A 65-residue minibinder against a HicB family antitoxin

The starting design sat with its first strand paired to an exposed strand of the target, and its helix lying against a target helix. The target was a type II toxin-antitoxin system HicB family antitoxin from a Chloroflexota bacterium. All structures and changes in binding here were computed, and none was measured.

Target sequence: MQRYSVLLTSDDGMYMVTVPVLPGITTLGATVEEALANAREAISLHVQCLAEDGEEIPLEDEPPQLVTVTVELPAARTQSA

Starting binder: SNEFKISRYDPDGDYFLYFRRTEDGQLTASVFDVETEEETDISVEEGKELLRAFIRAIRELRAQQ

Folding the sequences together gives this model.
């Protein structure tokens, strides 16, 4: 069994899951449980294809960090709410 | 809904590769063309070939670094 960190976000009334160490995977679900179940299937398929090609399977040694950066916004746009 | 999406790695994002599991447990595959907004059913084997091509392309790009 191998663990992969996932990023869960809300996307227009749905939940979206991406996988930092396996780029290209995006799954959706109406619930968190559904989105995670879909992510497990997508990860399994991705890893299966790597194995079938004799490629190394990326492993997650340490979880990715979620950090923030600060940017300046254009002044004119932030005034019209 | 029991579907998941694996996108082609491409700076342009030309199409998406979808795999979907039906209520009776069957796996299906399709390709969505971003420009035409058209979805085309393909066999699961064709979908796996496209997925392997995506993975190979990503690894080749990284190897050029």
């Amino acid at each position: 069994m191998q663990r992969y960190s996932v990023l869960l976000t809300s996307d227009d009334g749905m939940y979206m899951v991406t996988v930092p160490v396996l780029p290209g995977i995006t799954t959706l679900g109406a619930t968190v449980e559904e989105a995670l179940a879909n992510a497990r299937e997508a990860i399994s398929l991705h890893v299966q294809c790597l194995a079938e090609d004799g490629e190394e399977i990326p492993l997650e040694d340490e979880p990715p960090q979620l950090v923030t950066v600060t940017v300046e916004l254009p002044a004119a746009r932030t005034q019209s709410a | 809904s029991n579907e998941f999406k694996i996108s082609r790695y491409d700076p342009d994002g030309d199409y998406f590769l979808y795999f979907r599991r039906t209520e009776d447990g069957q796996l299906t595959a399709s390709v969505f063309d971003v420009e035409t907004e058209e979805e085309t059913d393909i066999s699961v084997e064709e979908g796996k070939e496209l997925l392997r091509a995506f993975i190979r392309a990503i690894r080749e790009l990284r190897a050029q670094q």

Binder Lys5 and Ser7 made backbone hydrogen bonds to target Thr26 and Gly24. Binder Phe4, Phe19, Lys48 and Leu51 gathered around target Leu45, while Ile55 rested on target His46 and Leu50. Binder Arg21, Arg52, Arg56 and Arg59 formed salt bridges with target Glu41, Glu52, Asp53 and Glu55, respectively. Each trial mutated the binder and was compared with the best design so far.

In trial 1, the S1H+R59K variant's predicted grip on the target was about the same as before. Binder Ser1 had only grazed the target, whereas helix residue Arg59 had bridged to target Glu55 and hydrogen-bonded to the Glu56 backbone. Lysine kept the positive charge, which may have sufficed, but the variant's pose was too uncertain to tell. Neither mutation was kept.

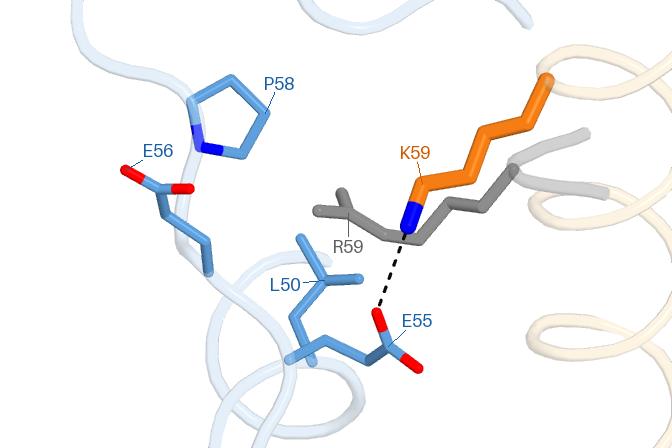
R59K near target Leu50, Glu55, Glu56 and Pro58, with the old side chain gray, the new one orange and target residues blue. The close-ups each come from a single predicted structure, whose polar contacts are dashed; the text follows the consensus of the predictions, so the two can differ.

In trial 2, introducing E3R+F19E was predicted to lower binding. Binder Glu3, in the opening loop, had hydrogen-bonded through its backbone to target Asn38, and Phe19, on the second strand, had covered target Leu45. No reliable pose emerged, but a carboxylate would be a poor neighbor for both that leucine and target Glu41. The pair was dropped.

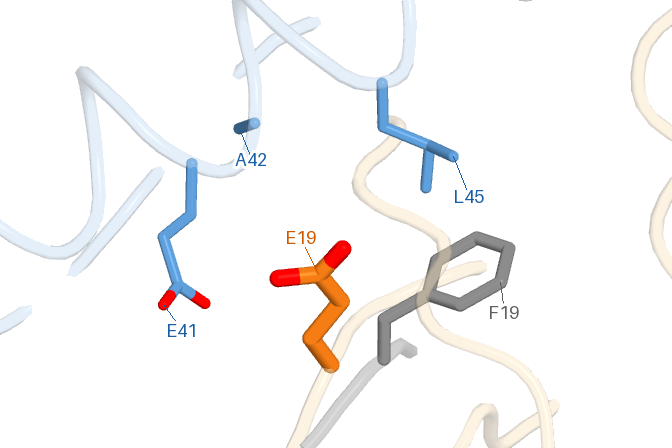
F19E laid onto the earlier design's pose, with target Glu41, Ala42 and Leu45.

For trial 3, S1V+R21K, the computed result was essentially unaltered binding. On the binder's second strand, Lys21 preserved the arginine's salt bridge to target Glu41 and also leaned against it, while Val1 only brushed target Glu34. Either positive side chain seemed adequate at 21. The starting design stayed in place.

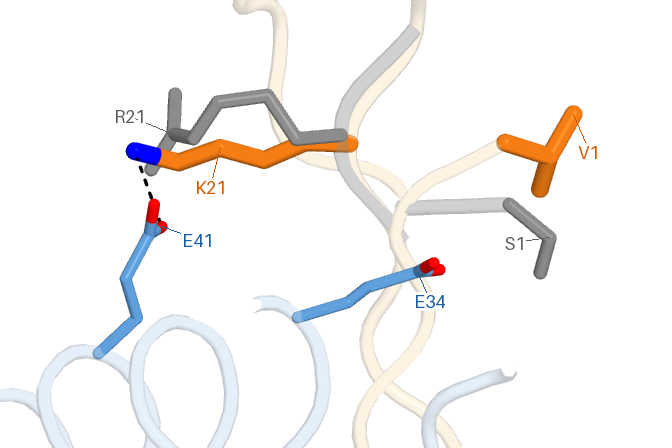
R21K and S1V with target Glu34 and Glu41.

In trial 4, the R8V+R52K variant's modelled grip was tighter. Binder position 8, on the first strand, had no lasting target contact with either residue. In the helix, Lys52 did what arginine had done, touching target Cys49 and Asp53 and bridging to Glu52, while binder Lys5 lost its packing against Thr26. The contacts did not explain the gain, though valine does generally suit strands. Both mutations were carried forward.

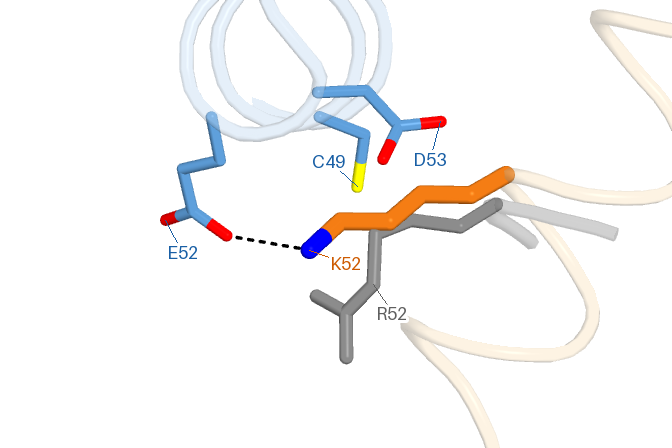
R52K with target Cys49, Glu52 and Asp53.

In trial 5, introducing K48R+I58W was expected to raise binding. Binder Lys48 had by then been touching target Cys49 and bridging to Glu52. Arginine kept both contacts, reached Leu45 and hydrogen-bonded to Gln48. Farther along the binder helix, Trp58 covered target Pro23 and Gly24, where isoleucine had reached only the proline. Binder Tyr9 also settled against Gly24. A flat ring suits the exposed backbone around a glycine, but either mutation could have helped. Both were kept.

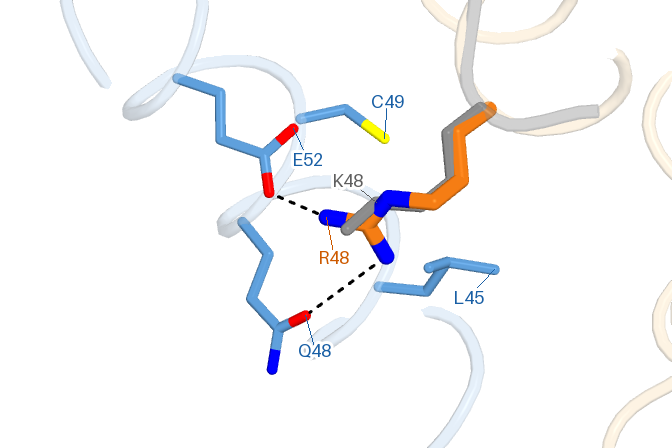
K48R with target Leu45, Gln48, Cys49 and Glu52.

For trial 6, I55H+R59F, the computation gave weaker binding. Binder His55 retained isoleucine's contacts with target His46 and Leu50, adding a hydrogen bond to His46 and a contact with Pro58. Phe59, however, lost the arginine's links to target Glu55 and Glu56. The salt bridges from binder Lys52 to target Glu52 and from Arg56 to Asp53 also disappeared, and binder Glu49 came close to the like-charged Asp53. Poorer charge pairing probably outweighed the added contacts, and the variant was set aside.

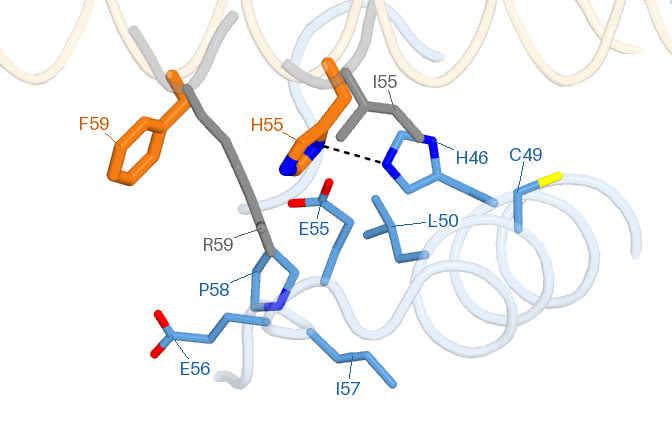
I55H and R59F with target residues including His46, Leu50, Glu55, Glu56 and Pro58.

In trial 7, the Y9E+T22D variant's predicted grip was tighter. Binder Glu9 kept the first strand's backbone hydrogen bond to target Gly24 but gave up tyrosine's packing there. Position 22, on the second strand, stayed clear of the target. The ring at 9 thus appeared dispensable, although no new contact accounted for the improvement. This became the best design so far.

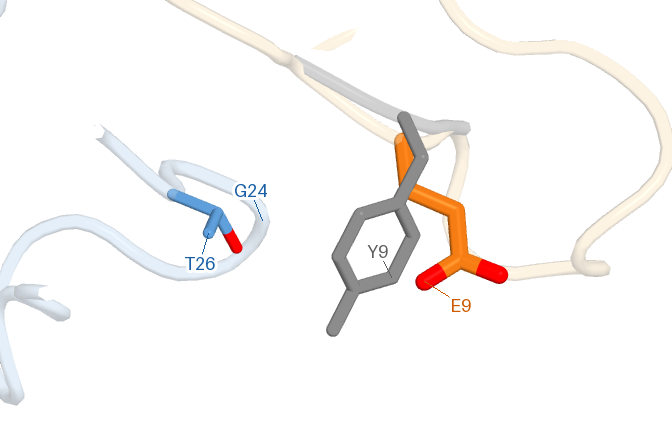
Y9E with target Gly24 and Thr26.

In trial 8, introducing F4L+F19K was predicted to lower binding sharply. Binder Phe4 had no stable target contact by this stage, while Phe19 still rested on target Leu45. The variant could not be placed reliably, so any explanation was tentative, but a charge had again replaced the ring beside a hydrophobic target residue. Neither mutation was kept.

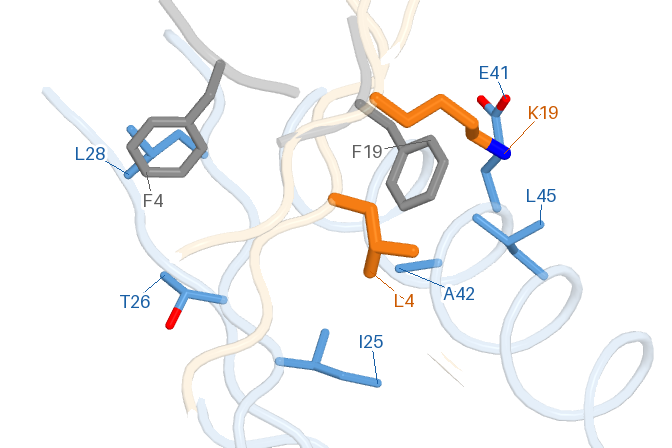
F4L and F19K laid onto the earlier design's pose, with target residues including Leu28, Glu41 and Leu45.

For trial 9, K5Y+L27M+R62E, the computed result was tighter binding. Binder Lys5 had been only skimming the target. Tyr5 made a backbone hydrogen bond to target Leu28, lay against Asn38 and Glu41, and hydrogen-bonded to Glu41, plausibly tying the strand pairing to the target helix. Met27, on the third strand, grazed Glu41 as leucine had. Near the binder helix's end, Glu62 lost arginine's hydrogen bond to the target Pro20 backbone and most of its contact with Pro23. Tyrosine offered the clearest explanation, but it was not tested alone. All three were carried forward.

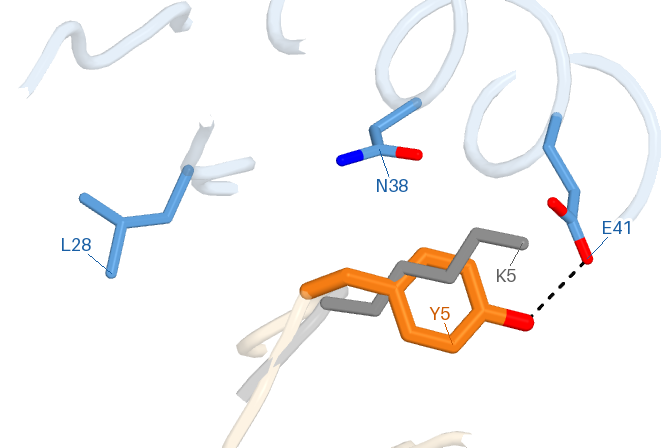
K5Y with target Leu28, Asn38 and Glu41.

In trial 10, the S1A+F19L variant's modelled grip was far looser. Binder Ala1 merely brushed target Glu34, and Leu19 scarcely reached the Leu45 that phenylalanine had covered. Binder Arg48 also lost Leu45, while Phe4 and the Tyr5 backbone lost target Leu28. Since earlier variants altered at position 1 had held level, position 19 was the likelier cause, suggesting that hydrophobicity without the ring's size and shape was insufficient. The pair was dropped.

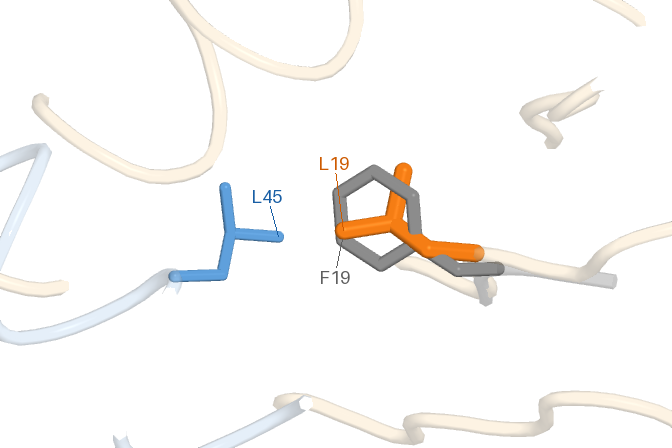
F19L with target Leu45.

In trial 11, introducing I6Y+W58L was expected to lower binding greatly. On the first strand, binder Ile6 had fitted against target Glu41 and Ala42. Tyrosine instead met Ile25, Thr27, Ala42 and Leu45, and neighboring binder Tyr5 lost its Asn38 contact and Glu41 hydrogen bond. Leu58 hardly reached target Pro23 and Gly24. Extra bulk at 6 may have displaced the strand, lost coverage at 58 may have hurt, or both. Neither was kept.

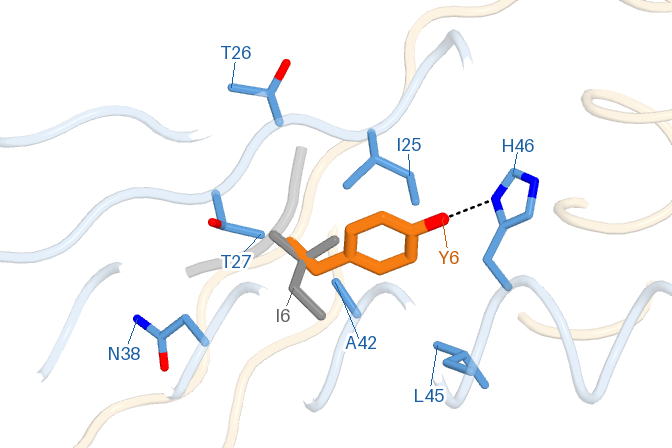
I6Y with target residues including Ile25, Thr27, Ala42 and Leu45.

For trial 12, Y5E+F19H, the computation gave much weaker binding. Binder Glu5 lost tyrosine's hydrogen bonds to target Leu28 and Glu41 and only skimmed the surface, putting a negative charge near an already acidic spot. His19 made no lasting contact, and binder Arg48 also let go of target Leu45. Both mutations removed contacts, so the cost could not be divided between them. The variant was discarded.

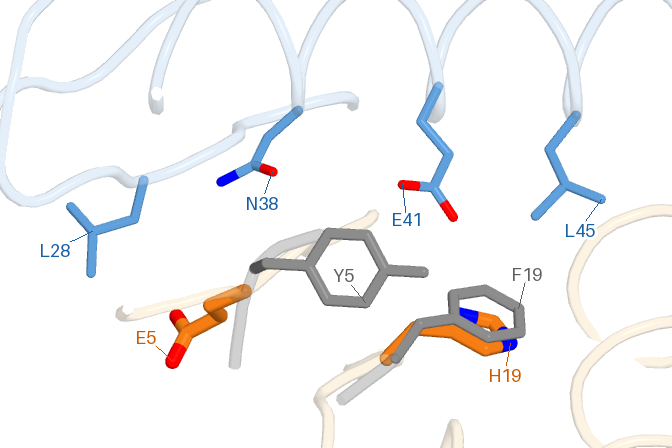
Y5E and F19H with target Leu28, Asn38, Glu41 and Leu45.

In trial 13, the N2H+Y5R variant's predicted grip was looser. Binder His2, in the opening loop, just grazed target Glu34. Arg5 lost tyrosine's hydrogen bonds and packing, and formed no salt bridge with target Glu41 despite its charge. Lysine, glutamate and arginine had all sat loosely here, which suggested a preference for tyrosine's ring and hydroxyl over either charge. The best design so far was unchanged.

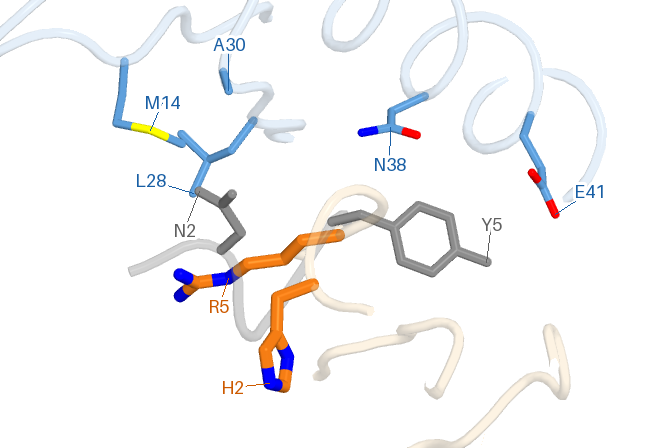
Y5R and N2H with target residues including Leu28, Asn38 and Glu41.

In trial 14, introducing E9I+R21M was predicted to lower binding substantially. Binder Ile9 lost the backbone hydrogen bond to target Gly24, and uncharged Met21 lost the salt bridge to Glu41. Binder Tyr5 also came away from target Leu28 and Glu41. The strand pairing thus loosened at both ends, possibly because the salt bridge had helped position it, though isoleucine could also have been responsible. Both were dropped.

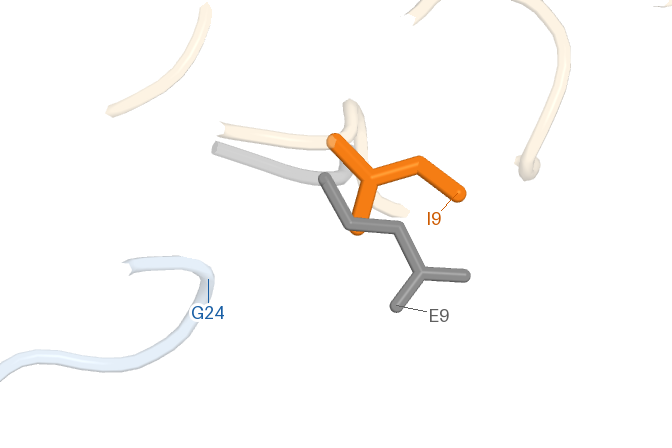
E9I with target Gly24.

For trial 15, F4P+L51Q, the computed result was tighter binding. Binder Pro4 only brushed target Leu28, where phenylalanine had lain against it. In the helix, Gln51 kept leucine's contact with target Cys49 but not Leu45. Binder Arg48 gained a hydrogen bond to target Gln48 and Ile55 reached Cys49, while Phe19 lost Leu45 and Lys52 lost a salt bridge to Asp53. These mixed changes gave no clear explanation, though proline may have stiffened the loop leading into the strand. Both mutations were kept.

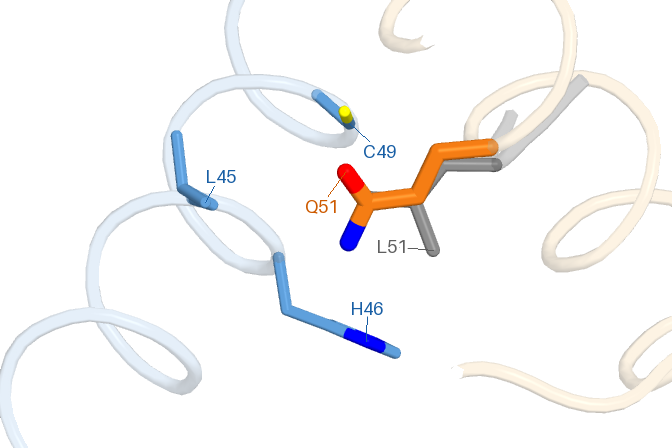
L51Q with target Leu45, His46 and Cys49.

In trial 16, the P4A+E62R variant's modelled grip was looser. Binder Ala4 grazed target Leu28 just as proline had, and Arg62 regained contact with target Pro23. The contacts did not explain the decline. A more flexible loop was one possibility, and a preference for glutamate at 62, consistent with trial 9, was another. Neither mutation was kept.

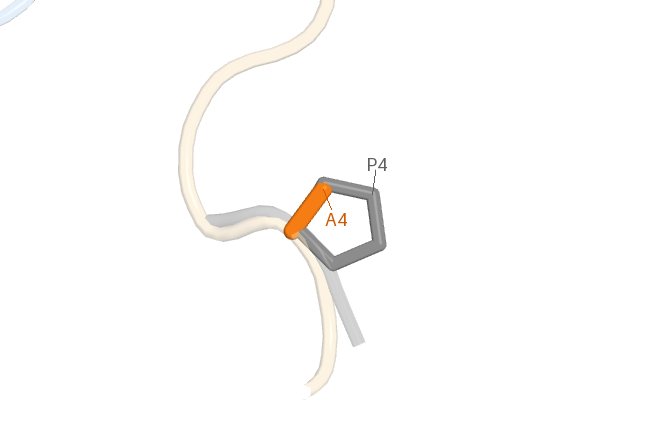
P4A, with no target residue close enough to be drawn.

The best design overall came from trial 15 and carried F4P+K5Y+R8V+Y9E+T22D+L27M+K48R+L51Q+R52K+I58W+R62E. It was predicted to bind far better than the start, with a confidently modelled interface.

Final binder: SNEPYISVEDPDGDYFLYFRRDEDGQMTASVFDVETEEETDISVEEGRELQKAFIRAWRELEAQQ

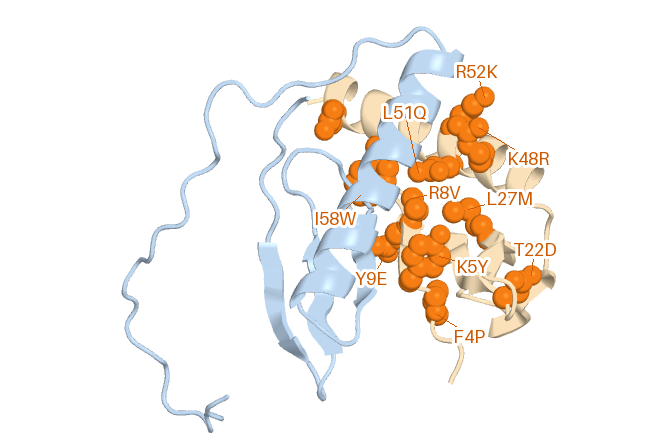
The final complex, with the target pale blue, the binder pale orange and side chains that differ from the start as orange spheres.

The predictions favored a binder strand paired along the target's edge, with backbone hydrogen bonds from binder positions 5, 7 and 9 to target Leu28, Thr26 and Gly24. Around that strand they favored tyrosine at 5, a compact hydrophobic isoleucine at 6, and arginine or lysine at 21 facing target Glu41. On the binder helix, they favored isoleucine at 55 against target His46, Cys49 and Leu50, and tryptophan at 58 over Pro23 and Gly24. Positive side chains at 48, 52, 56 and 59 matched the acidic stretch of target Glu52, Asp53 and Glu55. Pro4, Gln51 and Glu62 also belonged to the favored design, for less clear reasons.

Every variant replacing binder Phe19 was predicted to bind worse, although its contact with target Leu45 was absent from the final design, so the ring may also have supported the binder's own fold. The other changes the predictions argued against were a charge at 5, a bulky ring at 6, a smaller side chain at 58 and loss of the positive charge at 21 or 59. Each was seen only alongside another mutation, so these preferences remained inferences.